Q: The target's only histidine sits in the binding site, between two helices of a 76-residue minibinder. The target is a HypC/HybG/HupF family hydrogenase formation chaperone: MCLAIPAKILEVNGDVAKVDFGQGVAREVNVMLVNAKVGEYVLVHAGYAIEKLDQKAAEESLNTWREVLEQT

The starting binder is: HEELIERFREVVEEAKDLLPPHVIRLFYSTFKSLERLLERAGELGDPEIYENAIEDLEAIIELLAKLVEKKKKKNQ

How do they meet?

A: Binder Leu34, Leu37 and Asp56 surround that histidine, target His45. Binder Leu26, Ile60 and Leu63 cover target Trp65, while binder Arg36 pairs with target Glu51. All structures and binding effects here come from computation rather than experiment.

Q: What happens with methionine in place of the binder's Leu57 and glutamine in place of Lys71?

A: The mutant is more likely to bind, by the model, and becomes the working design. Neither position steadily touches the target before or after, so contacts don't explain the gain.

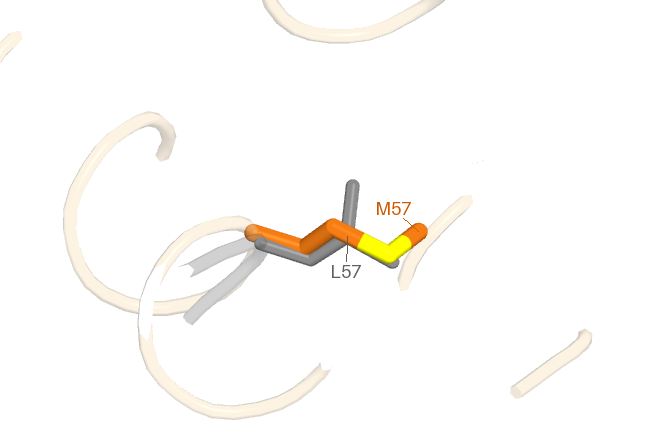
Methionine (orange) in place of binder Leu57 (gray), with no target residue (blue in other close-ups) near enough to draw. Throughout, dashed lines are the polar contacts of just the one model drawn; the text follows the consensus of the predictions, so the two can differ.

Q: And phenylalanine in place of Leu37, with alanine in place of Asp56?

A: Predicted binding is about unchanged, so neither is kept. The ring adds contact with target Leu33, while alanine gives up a hydrogen bond to target His45. The effects may cancel.

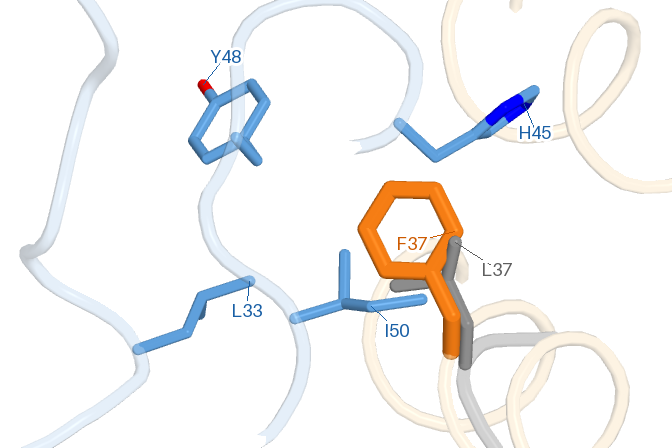
Phenylalanine in place of Leu37, beside target Leu33, His45 and Ile50.

Q: What about glutamine in place of His22, phenylalanine in place of Thr30, and tyrosine in place of both Leu26 and Asp56?

A: Binding is predicted to weaken sharply, and no reliable pose emerges. Three new aromatic rings may crowd target Trp65 and His45, where smaller side chains fit.

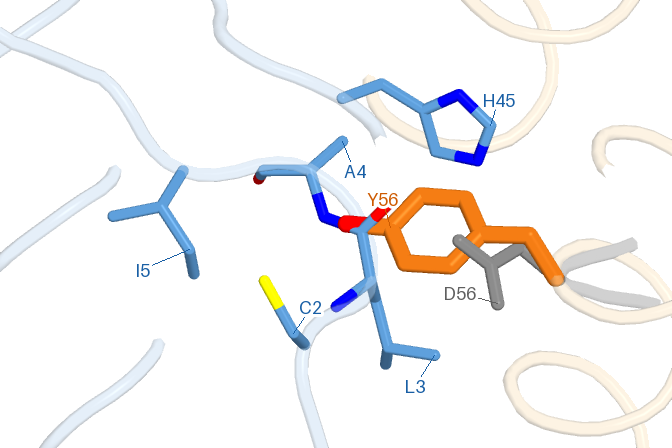
Tyrosine in place of Asp56, overlaid on the earlier pose near target Leu3 and His45.

Q: Asparagine in place of Ser33, glycine in place of Arg40, methionine in place of Ile60 and lysine in place of Leu63?

A: This mutant is far less likely to bind, by the model, and its placement is uncertain. Putting a charge where leucine meets target Trp65 and Val68 may be costly, as may removing arginine's hydrogen bond to the backbone of target Leu33.

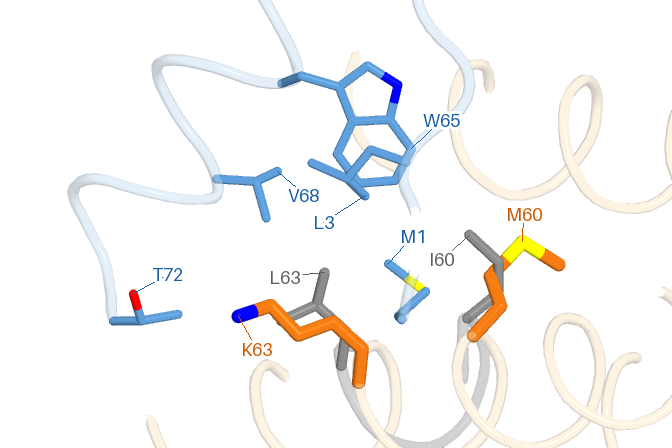
Lysine in place of Leu63 and methionine in place of Ile60, near target Leu3, Trp65 and Val68.

Q: How about arginine in place of Ser33 and tryptophan in place of Leu67?

A: Together they are predicted to weaken binding greatly. Serine hydrogen-bonds to target Glu51, and leucine rests on target Val68. Both replacements may be too bulky, though there is no dependable structure to check.

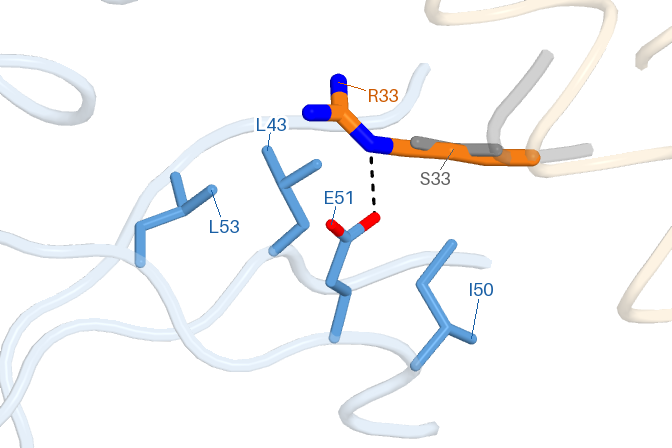
Arginine in place of Ser33, near target Leu43 and Glu51.

Q: Phenylalanine in place of Leu37 again, with tyrosine in place of Arg40 and isoleucine in place of Leu67?

A: The model makes this mutant less likely to bind and leaves its pose unsettled. The same phenylalanine is tolerated earlier, so suspicion falls on losing arginine's backbone bond or reshaping the contact with target Val68.

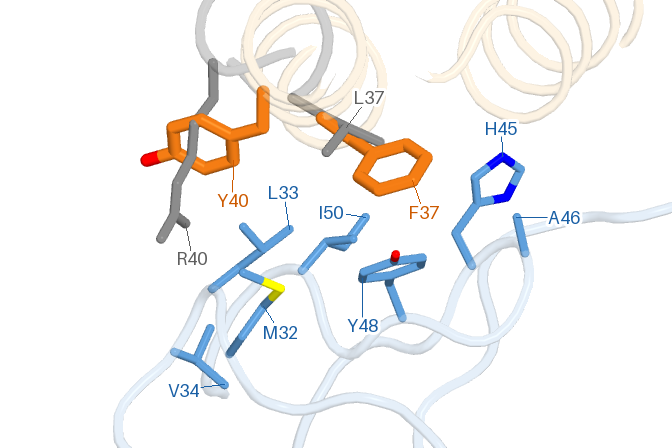
Phenylalanine in place of Leu37 and tyrosine in place of Arg40, near target Leu33, His45 and Ile50.

Q: What of histidine in place of Leu26, leucine in place of both Phe27 and Arg40, and phenylalanine in place of Leu44?

A: Predicted binding weakens steeply, with no trustworthy pose. Binder Leu26 and Phe27 lie along the target helix bearing Trp65 and Val68, which may suit polar histidine poorly, but no mutation is isolated.

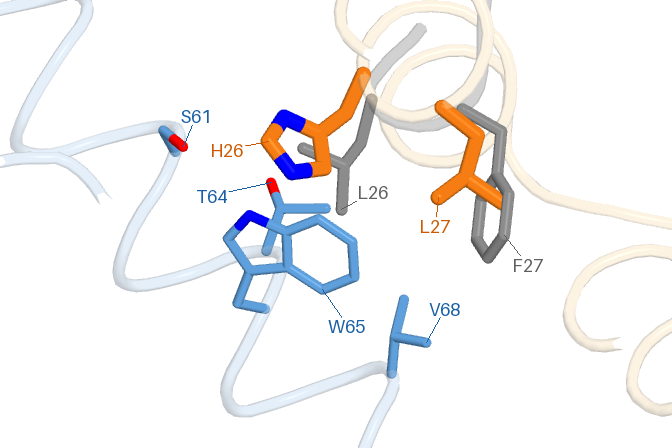
Histidine in place of Leu26 and leucine in place of Phe27, near target Thr64, Trp65 and Val68.

Q: Serine in place of Asn52, with alanine in place of both Asp56 and Lys73?

A: These are predicted to strengthen binding, and all join the working design. Asparagine leans on target Ala46; serine instead hydrogen-bonds to target His45, also through a backbone link, perhaps taking over from aspartate. Binder Arg25 gains a salt bridge to target Glu60, while position 73 has no steady contact.

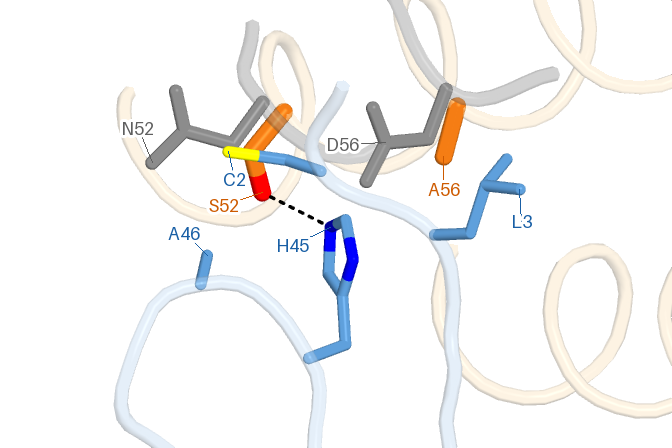
Alanine in place of Asp56 and serine in place of Asn52, near target His45 and Ala46.

Q: Phenylalanine in place of Arg25, arginine in place of Leu34, lysine in place of Arg40 and methionine in place of Leu67?

A: By the model, binding becomes much less likely. Binder Arg34 gains a hydrogen bond to target His45, but the bridge to target Glu60 disappears, and lysine touches target Leu33 without bonding to its backbone. Positive charge alone apparently doesn't preserve that bond.

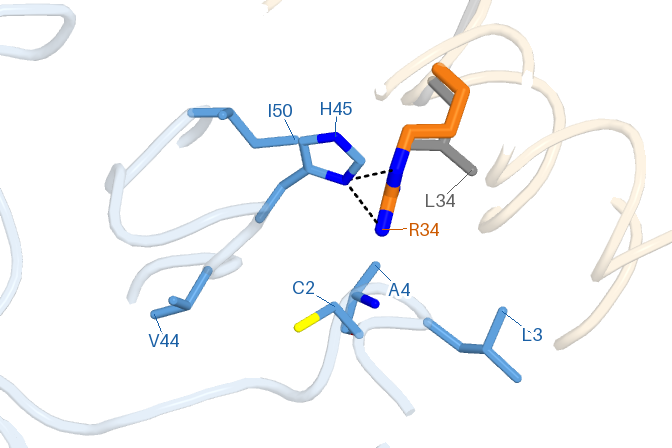
Arginine in place of Leu34, near target Ala4 and His45.

Q: What about just glutamine in place of His22 and phenylalanine in place of Arg40?

A: The pair is predicted to weaken binding severely, leaving no clear pose. The original residues hydrogen-bond to target Glu67 and Leu33, and may pin opposite ends of the binder's second helix.

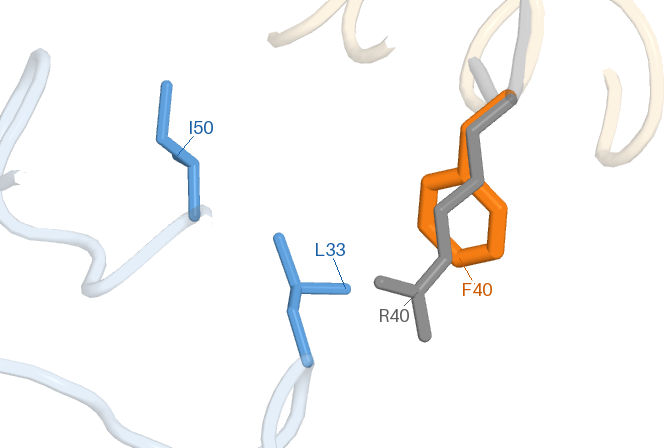
Phenylalanine in place of Arg40, overlaid on the earlier pose near target Leu33 and Ile50.

Q: Isoleucine in place of Leu37 and threonine in place of Ile60?

A: That mutant is less likely to bind, by the model. Position 37 keeps target Ile50 but loses target His45, as does binder Leu34. Threonine, smaller and more polar, leaves target Trp65 and only grazes target Leu3.

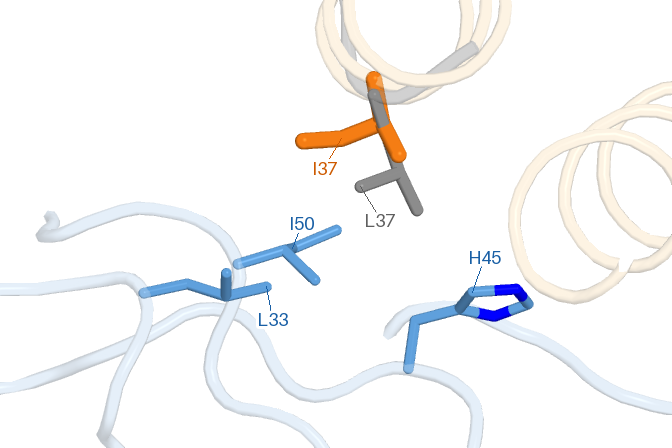
Isoleucine in place of Leu37, near target His45 and Ile50.

Q: What comes of arginine in place of Ser29, proline in place of Ser33 and methionine in place of Ala41?

A: Binding is predicted to strengthen, and all three carry forward. Arginine newly reaches target Ala57 and forms a salt bridge with target Glu60. Proline, though often disruptive in helices, trades serine's hydrogen bond for packing against target Leu43 and Glu51. Methionine makes no lasting contact.

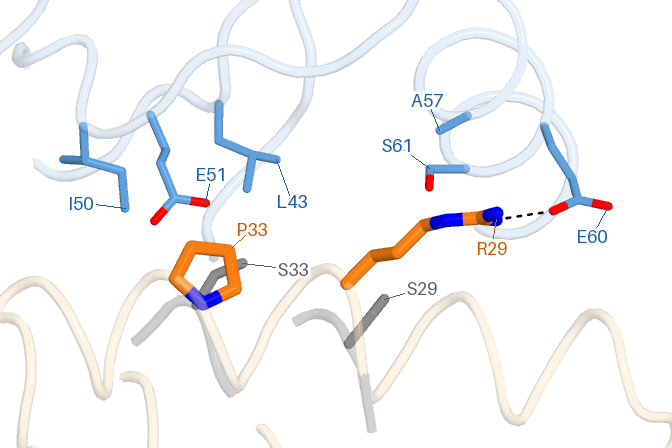
Proline in place of Ser33 and arginine in place of Ser29, near target Leu43, Glu51 and Glu60.

Q: Then glutamine in place of Pro33, with phenylalanine in place of Arg40?

A: The model finds this far less likely to bind. Phenylalanine touches target Leu33 but cannot donate arginine's hydrogen bond. Glutamine loses contact with target Glu51, and both bridges to target Glu60 vanish.

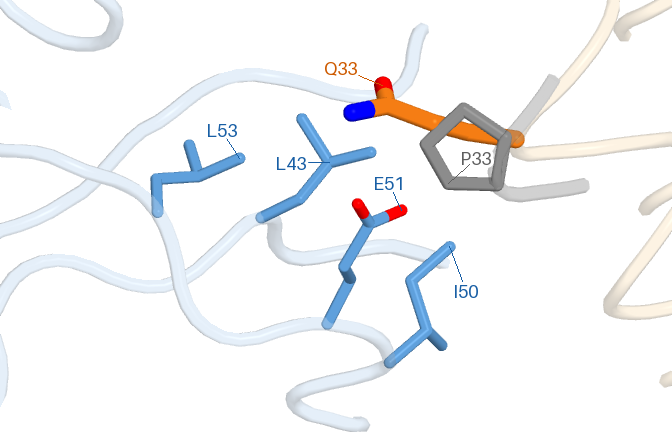
Glutamine in place of Pro33, near target Leu43 and Glu51.

Q: Isoleucine in place of Pro33 and valine in place of Ala56?

A: Predicted binding is much weaker. Yet isoleucine adds target Ile50 and valine settles against target His45. Binder Arg29 leaves target Ala57, but the contacts don't explain so large a drop.

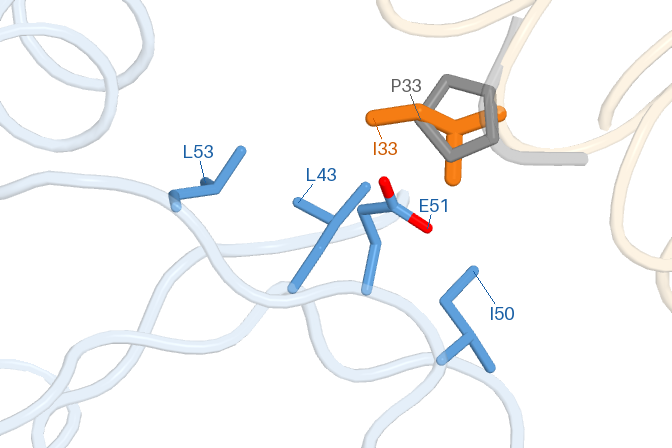
Isoleucine in place of Pro33, near target Leu43, Ile50 and Glu51.

Q: And asparagine in place of His22, with valine in place of Ser52?

A: They are predicted to weaken binding greatly. Asparagine keeps the hydrogen bond to target Glu67 but loses the ring's packing against target Thr64. Valine has no hydroxyl to offer target His45.

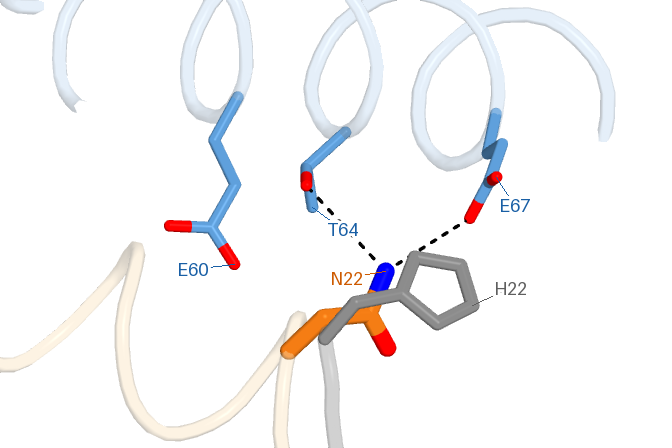
Asparagine in place of His22, near target Thr64 and Glu67.

Q: Arginine in place of Pro20 and leucine in place of Ile49?

A: This one is more likely to bind, by the model, and is the new working design. The reason is unclear: loop position 20 has no steady target contact, and leucine meets target Tyr48 as isoleucine does.

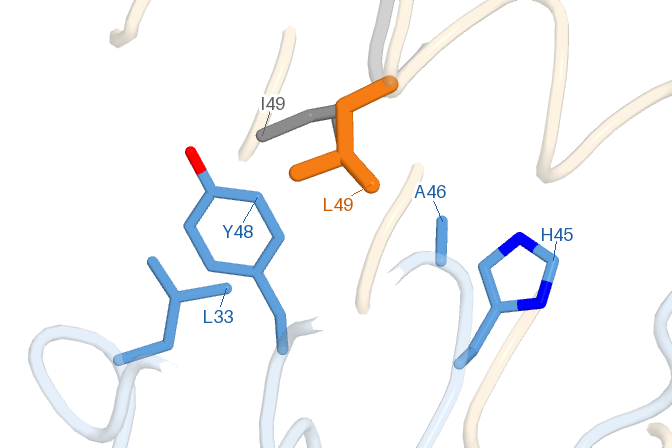
Leucine in place of Ile49, near target Ala46 and Tyr48.

Q: How about aspartate in place of Leu34 and proline in place of Arg40?

A: Modelled binding weakens drastically. Aspartate retains target Ile50 but loses target Ala4 and His45, probably because its charge suits this packed spot poorly. Proline gives up target Leu33 and may distort the binder's helix.

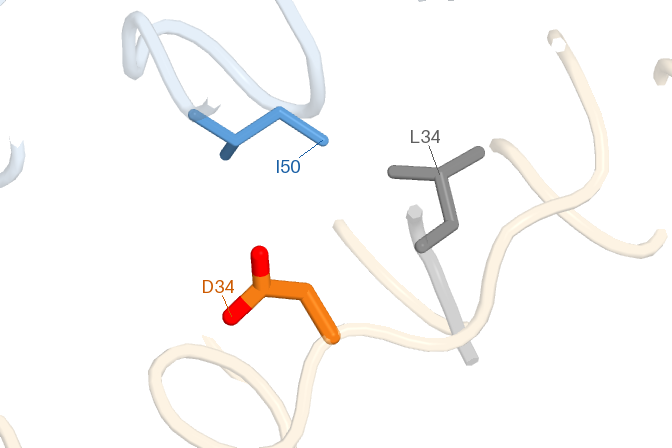
Aspartate in place of Leu34 near target Ile50, with the old binder overlaid on the new pose.

Q: Tyrosine in place of Pro33 and methionine in place of Ala59?

A: The mutant is much less likely to bind, by the model. Tyrosine adds target Leu53 and methionine adds target Leu3, but binder Arg29 and Leu34 lose target Ala57 and Ile50, respectively. The extra bulk may shift the second helix.

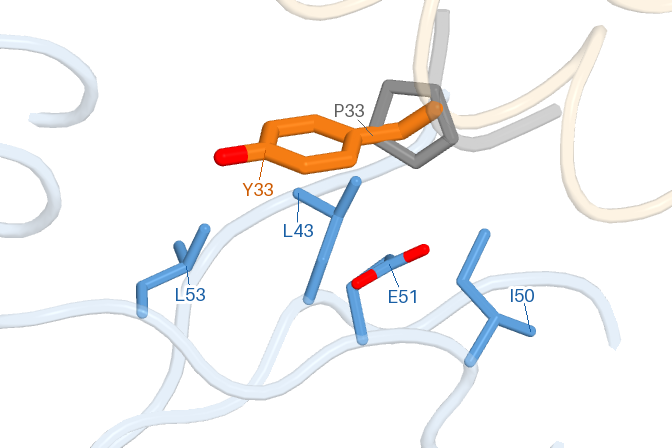
Tyrosine in place of Pro33, near target Leu43, Glu51 and Leu53.

Q: Arginine in place of Glu6, phenylalanine in place of Leu37, leucine in place of Ile60 and methionine in place of Lys66?

A: This set is predicted to strengthen binding and is kept. Phenylalanine spans target Leu33, His45 and Ile50, where its predecessor now reaches only the last. Binder Leu60 turns a glancing contact into packing against target Leu3 and Trp65. Methionine brushes target Thr72, and arginine makes no steady contact. Fuller nonpolar packing is a plausible cause, though no single mutation can take credit.

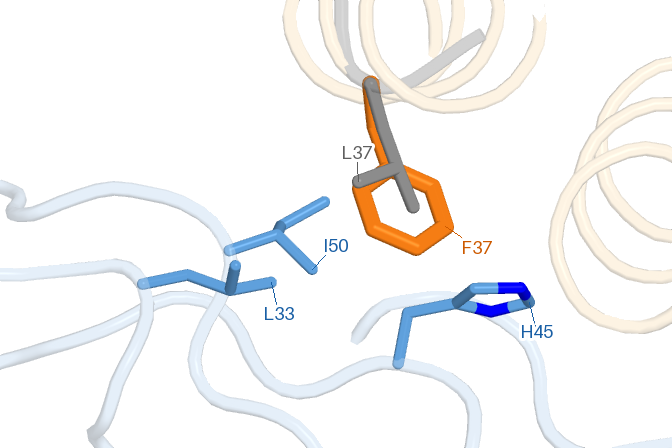
Phenylalanine in place of Leu37, near target Leu33, His45 and Ile50.

Q: Which design comes out best overall?

A: That last mutant, which by the model is far more likely to bind than the starting binder: HEELIRRFREVVEEAKDLLRPHVIRLFYRTFKPLERFLERMGELGDPELYESAIEAMEALIELLAMLVEKQKAKNQ

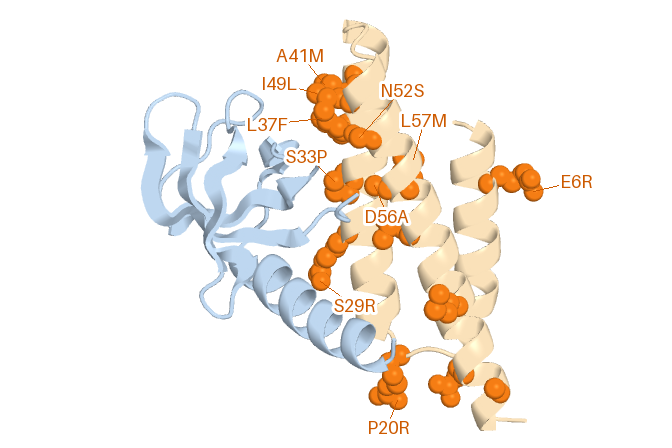
The final complex, with the target pale blue, the binder pale orange and side chains changed from the start as orange spheres.

Q: So what does this target want from a binder?

A: The predictions favor a nonpolar center: binder Leu26, Leu60 and Leu63 around target Trp65, and binder Leu34 and Phe37 against target His45, with the small hydroxyl of binder Ser52 bonding to that histidine. Leucines at binder positions 49 and 67 cover target Tyr48 and Val68.

Around the rim they favor polar anchors: binder Arg25 and Arg29 for target Glu60, binder Arg36 for target Glu51, binder His22 for target Glu67, and binder Arg40 for the backbone of target Leu33.

They disfavor replacing the binder's His22 or Arg40, putting anything larger than proline at its position 33, or placing polar or charged side chains at its positions 26, 34, 60 and 63. Each warning is an inference, since those mutations always come with others.